User: What surface does this minibinder cover on its target, a LysR family transcriptional regulator from Roseobacteraceae?

Target: MDITLIKTFIEVANTGSFVAARDRLFVTQSAISLRIQRLEGSLGHQLFTRSKAGAVLTAEGQQFEPYALSLLKVWEEARQKIQFLMAMSVRLASAHNIRSGRVWGFAGSMPYRSRCRN

Starting binder: PEPTLEDVSAVFTKAEVEAMFNEAESVAKGLEKLLKIYENLPDGSPEQYEEILELRNLAKQLMYQFSYYLDLFEEAEQ

Predicted structure:
Amino acid sequence: MDITLIKTFIEVANTGSFVAARDRLFVTQSAISLRIQRLEGSLGHQLFTRSKAGAVLTAEGQQFEPYALSLLKVWEEARQKIQFLMAMSVRLASAHNIRSGRVWGFAGSMPYRSRCRN
Amino acid sequence: PEPTLEDVSAVFTKAEVEAMFNEAESVAKGLEKLLKIYENLPDGSPEQYEEILELRNLAKQLMYQFSYYLDLFEEAEQ
């Protein structure tokens, strides 16, 4: 279960619309539908009932939503905080390297870079 | 060689290092909870699990690094 699927689920739930979620996420409507189908397949439950007018959470979708929000919050905050802490570690390594002439610790490694949209 | 107290204290106060340690610890604990959720998913993404694990390990490395710096300050205060 990819974090991208979780983000897509939250946008559809918040907007009540696959079209509105498409516009907010800057993807195609077929991509939104595929992501929701993958998430539903992974969980073994339908999360939305669909109509021409929009999308409505099922009972399972309503139960899943607070978990999805918590998971996304923990992930997003962790990525942001780690990026900050690594920048501070690099600052220490730079000061040490000037005095010793050596590259130290995590500063010698590439920082985490997301290759994926989260 | 590891950074000395002189290196660390030139850039950060003890209070700032302690805050960074607490942040790293909080991040590692949050990611550990996330790993437990993914371990119990029958169709969890192995790629997503590995990404969470890598970040948790990095948070723990940062946590231990800042703990070492805190020890330098505390030893100098003895």

Reply: It covers a largely hydrophobic helical stretch from the target's Leu71 to His96, plus the target's N-terminus. The binder's second and third helices lie along that stretch, and its first meets the His96 end. All structures and outcomes here come from computation, with no measured affinity behind them. Each variant is compared with the parent, the best design so far.

User: What does L31Y/Q65Y do?

Reply: It is strongly disfavored by the calculation. In the parent, Leu31 rests against the target's Trp75 and Ala78, and Gln65 hydrogen-bonds to the target's Ser89. The variant cannot be placed reliably, so its contacts are unknown, though either tyrosine may be too bulky.

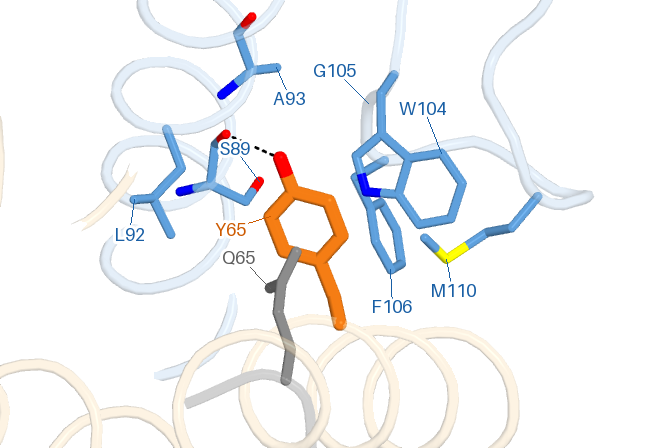
Q65Y near the target's Ser89, Trp104 and Phe106, with the old side chain gray, the new one orange and target residues blue. These views use one predicted model apiece and draw its polar contacts as dashes; only those that persist from model to model count as bonds in the text.

User: How about Q48V/L62A?

Reply: This is expected to be a much weaker binder, and it has no dependable pose. On the third helix, the parent's Gln48 hydrogen-bonds to the backbone of target Ile3, while Leu62 contacts the target's Leu85, Met86 and Phe106. Valine cannot make that bond and alanine covers less surface, but their effects are not separable.

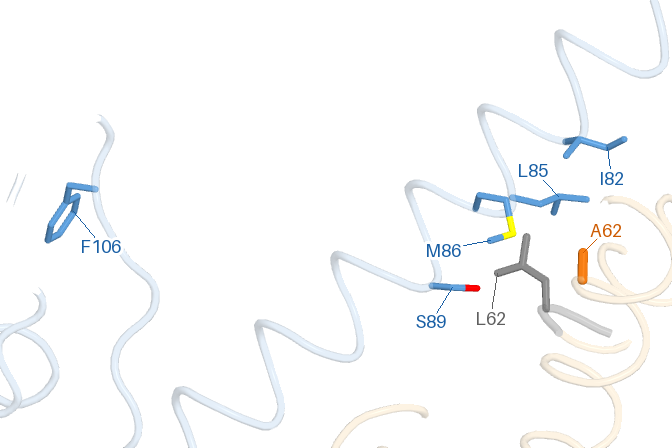
L62A beside the target's Leu85, Met86 and Phe106.

User: And E2I/Q48M?

Reply: The predicted effect is neutral. The binder's Glu2 only grazes target His96, and isoleucine finds no lasting contact. Its Met48 trades the bond to target Ile3 for packing against target Trp75, suggesting that the bond is replaceable.

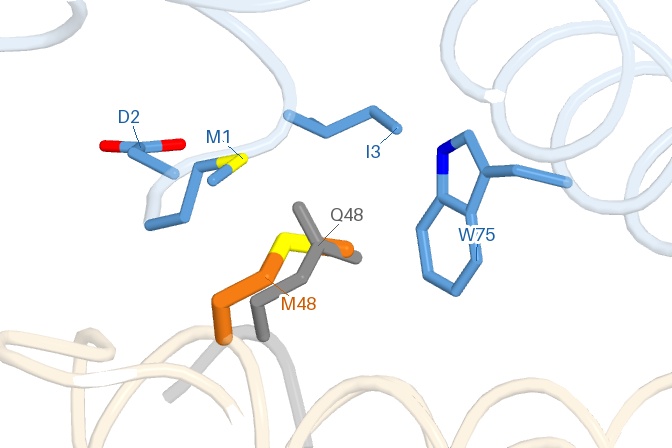
Q48M with the target's Ile3 and Trp75.

User: What happens with V27A/L55I?

Reply: The calculation heavily disfavors it. The parent's Val27 and Leu55 both touch target Ile82, one from each long helix. Alanine may leave a gap, or isoleucine's branch near the backbone may fit poorly, but there is no trustworthy pose to tell.

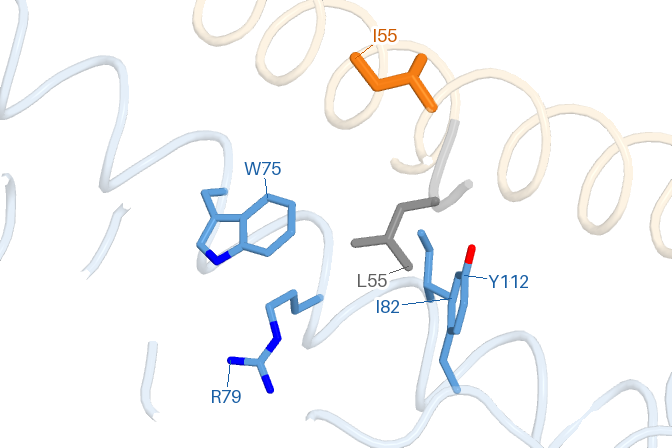
L55I laid onto the parent's pose, by the target's Trp75, Arg79 and Ile82.

User: What about M20F/V27T?

Reply: It is expected to be a stronger binder and becomes the parent. On the second helix, Phe20 keeps methionine's contacts with the target's Leu85 and Met88 and adds Phe84. Thr27, shaped like valine, retains the target's Ala78 and Ile82 but loses Lys81. The ring's wider hydrophobic coverage is a plausible cause, although neither swap appears alone.

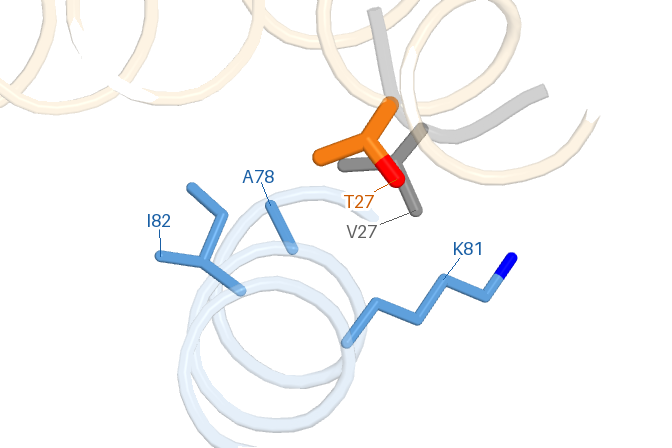
V27T among the target's Ala78, Lys81 and Ile82.

User: How does P1L/P3I fare?

Reply: The calculation shows no real preference, so the parent stays. In the binder's opening loop, Leu1 loses proline's backbone hydrogen bond to target His96, while Ile3 packs against that histidine as proline does. This end seems tolerant.

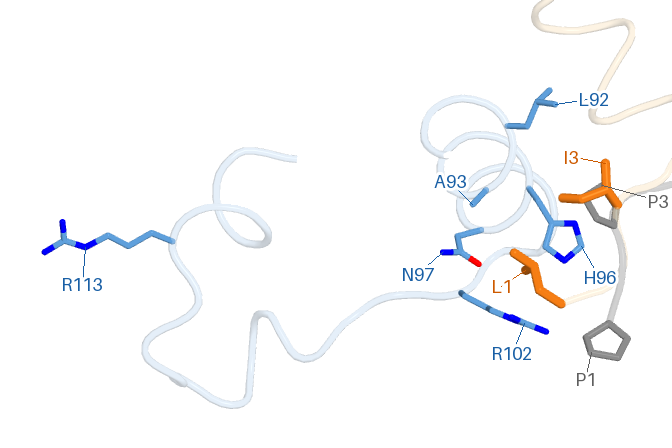
P1L/P3I near the target's Leu92 and His96.

User: And P1I/D7E/L31A?

Reply: The predicted effect is strongly negative. The binder's Ile1 loses the same backbone bond, while its Glu7 preserves aspartate's hydrogen bond to target His96 and salt bridge to target Arg99. Its Ala31 no longer reaches the target's Trp75 and Ala78. That lost packing is the likeliest cause, since the bond at position 1 already looks dispensable.

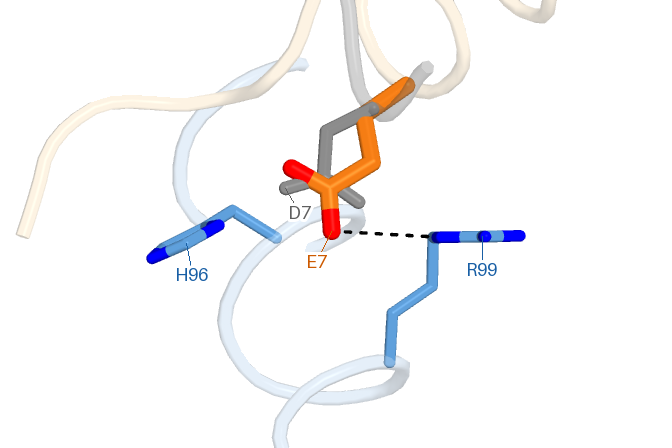
D7E facing the target's His96 and Arg99.

User: What comes of L62I/F66I?

Reply: Predicted binding is about the same. The binder's Ile62 keeps leucine's contacts with the target's Leu85 and Met86. Its Ile66 only brushes Leu85, which phenylalanine packs against, and the binder's hydrogen bonds to target His96 disappear. Small gains near the target's Ala93 and Ala95 may compensate.

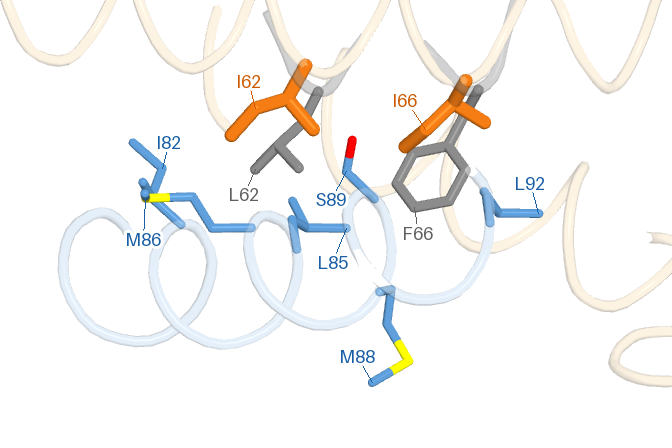
L62I/F66I along the target's Leu85, Met86, Ser89 and Leu92.

User: What does F12Y/E23I/Q65E do?

Reply: The calculation favors it, and all three swaps carry forward. Tyr12, in the loop after the first helix, adds a hydrogen bond to the backbone of target Met88, presumably through its hydroxyl, while losing target Leu92. Ile23 gives up a salt bridge to target Lys81 but still packs against it and Leu85. Glu65 keeps the bond to target Ser89. No single swap can be credited.

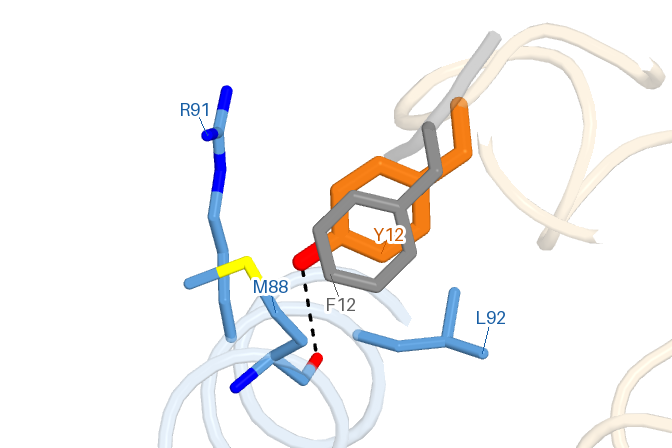
F12Y beside the target's Met88, Arg91 and Leu92.

User: How about E2G/G30N?

Reply: Its predicted effect is negligible. The binder's position 2 goes from skimming target His96 to skimming Trp104, and its position 30 stays at the fringe of target Val74. Neither offers much contact to gain or lose.

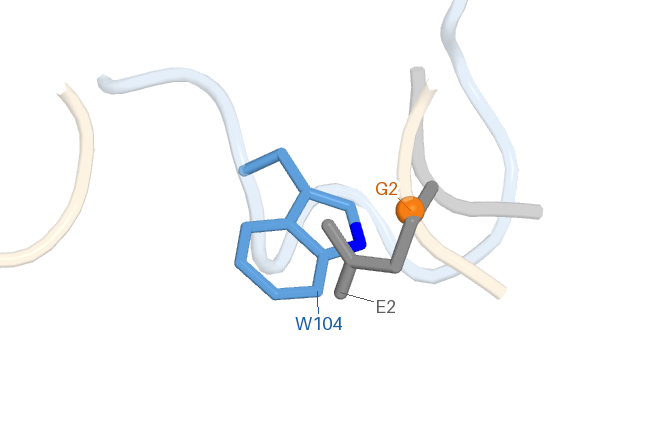
E2G near the target's Trp104.

User: And Y12R/Q48N/E51D?

Reply: A far weaker binder is expected. The binder's Arg12 keeps the bond to target Met88 but loses contact with target Arg91, whose like charge may repel it. Its Asn48 preserves glutamine's contacts, while the shorter Asp51 largely withdraws from target Trp75. The whole pose also shifts, obscuring the cause.

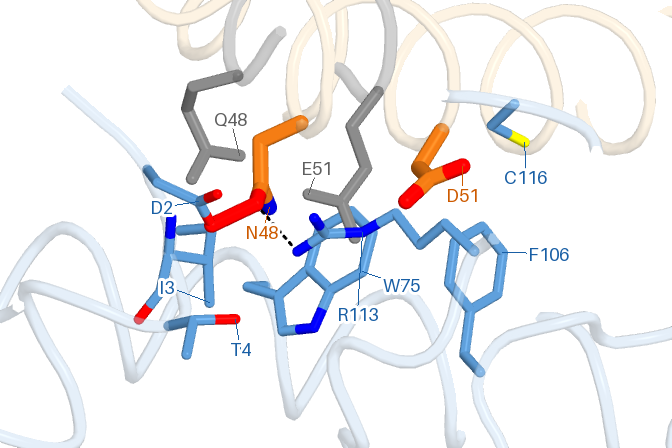
Q48N/E51D with the target's Asp2, Ile3 and Trp75.

User: What about P3Y/I52V/L58F?

Reply: It is disfavored by the calculation. The binder's Tyr3 adds target Leu92, Val52 still meets target Trp75, and Phe58 still meets the target's Ile82 and Met86. Farther along the third helix, however, Leu62 and Phe66 lose contacts. The larger ring at 58 might be propping that helix away.

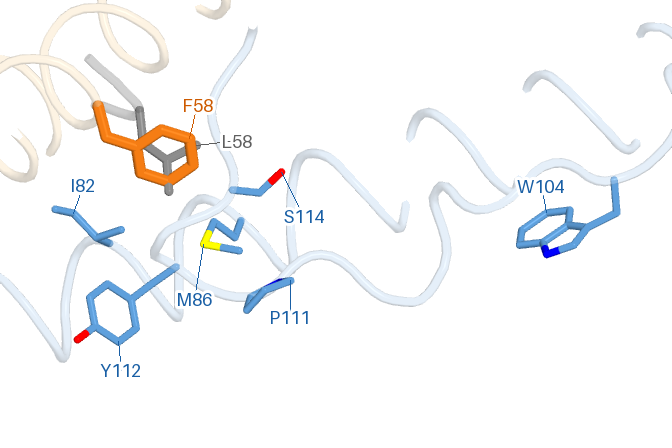
L58F against the target's Ile82 and Met86.

User: How does D7Q/A24F turn out?

Reply: The predicted effect is large and negative, with no reliable pose. The parent's Asp7 hydrogen-bonds to target His96, and its Ala24 sits just within reach of target Leu85. Removing the charge could matter, as could crowding from phenylalanine.

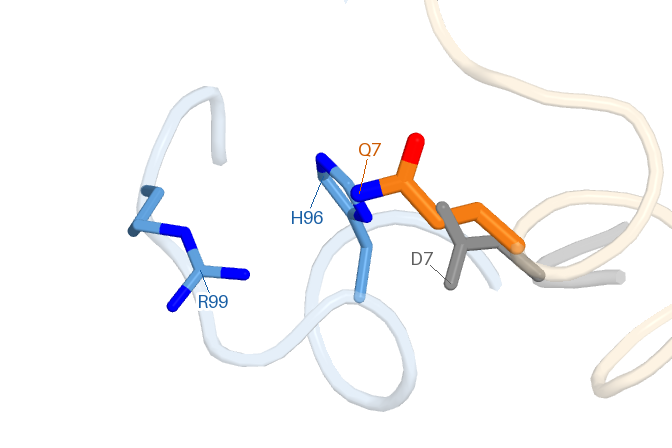
D7Q laid onto the parent's pose, near the target's His96 and Arg99.

User: And E2G/Y38F/L55A?

Reply: It is expected to bind about as well as the parent, which stays. The binder's Gly2 remains peripheral. Its Phe38 lacks tyrosine's hydroxyl bond to the backbone of target Met1 and packs against the target's Asp2 and Ile3 instead. Its Ala55 keeps target Trp75 but loses Ile82, so a long side chain there seems optional.

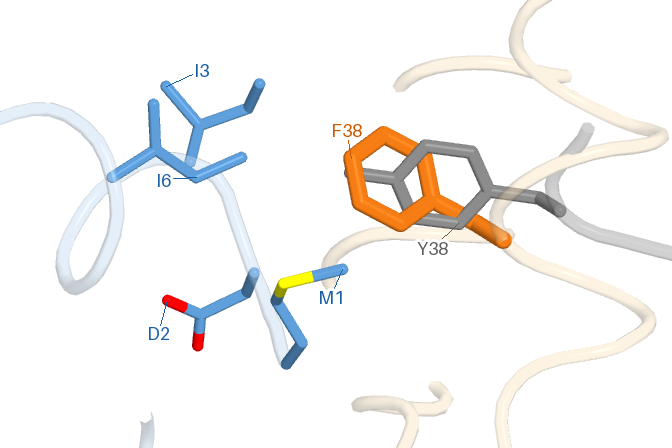
Y38F by the target's Met1, Asp2 and Ile3.

User: What happens with D7N/L34H?

Reply: This is expected to be a weaker binder. Asn7 still reaches target His96, now through a backbone hydrogen bond. On the second helix, His34 keeps the target's Leu71 and Val74 but loses Trp75. The pose shifts, and the binder's Gln48 leaves target Ile3. A polar ring may suit this hydrophobic patch poorly, though the lost charge at 7 could contribute.

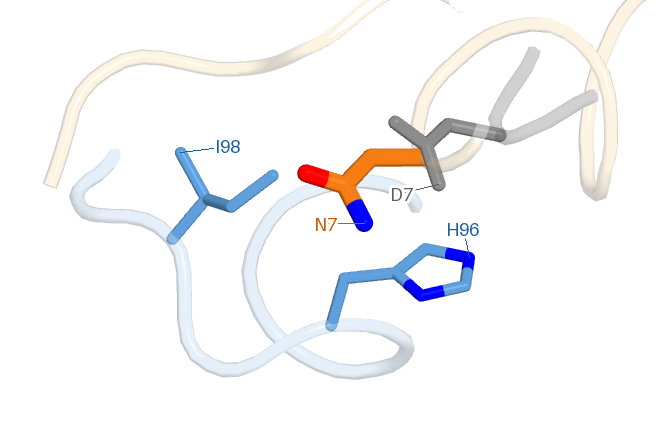
D7N with the target's His96 and Ile98.

User: What does Y38F/G44A do?

Reply: The predicted effect is positive, making it the parent. Phe38 again gives up the hydroxyl bond, but now covers the target's Met1, Asp2 and Ile3. The binder's Ala44, like glycine, hardly contacts Met1, yet neighboring Ser45 gains a backbone-to-backbone hydrogen bond with it. Alanine may steady this loop, although its contribution is not isolated.

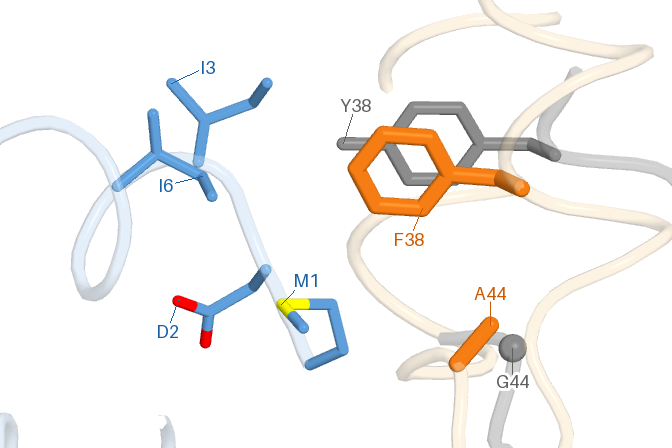
Y38F/G44A around the target's Met1, Asp2 and Ile3.

User: Which design comes out best overall?

Reply: The one carrying F12Y/M20F/E23I/V27T/Y38F/G44A/Q65E. It has a confidently modelled interface and is expected to be a much stronger binder than the starting design.

Final binder: PEPTLEDVSAVYTKAEVEAFFNIAESTAKGLEKLLKIFENLPDASPEQYEEILELRNLAKQLMYEFSYYLDLFEEAEQ

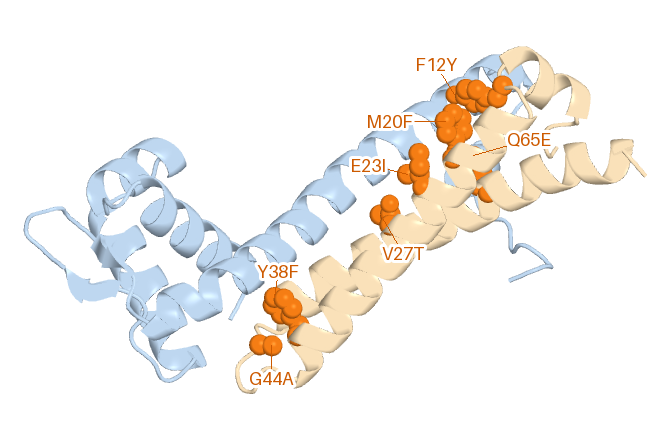
The whole final complex, with the target pale blue, the binder pale orange and side chains that differ from the start as orange spheres.

User: So what does this target want from a binder?

Reply: The predictions favor continuous hydrophobic cover along its helical stretch. That means leucines at binder positions 31 and 34 around target Trp75, a valine-sized residue at 27 and leucine at 58 by target Ile82, and leucine or isoleucine at 62 by the target's Leu85 and Met86. Favored designs also place Phe20 against target Phe84, Ile23 against target Lys81 and Phe38 against the target's N-terminus.

Polar contacts complete the modelled interface: the binder's Asp7 to target His96, Tyr12 to the backbone of target Met88, Glu65 to target Ser89, and the loop around Ala44 to target Met1. The binder's first three positions appear flexible.

The calculations argue against shrinking the binder's 27 or 31 to alanine, putting large rings at 24, 31, 58 or 65, using arginine at 12 or histidine at 34, and neutralizing Asp7. Each comes with other swaps, so these are cautions about likely causes.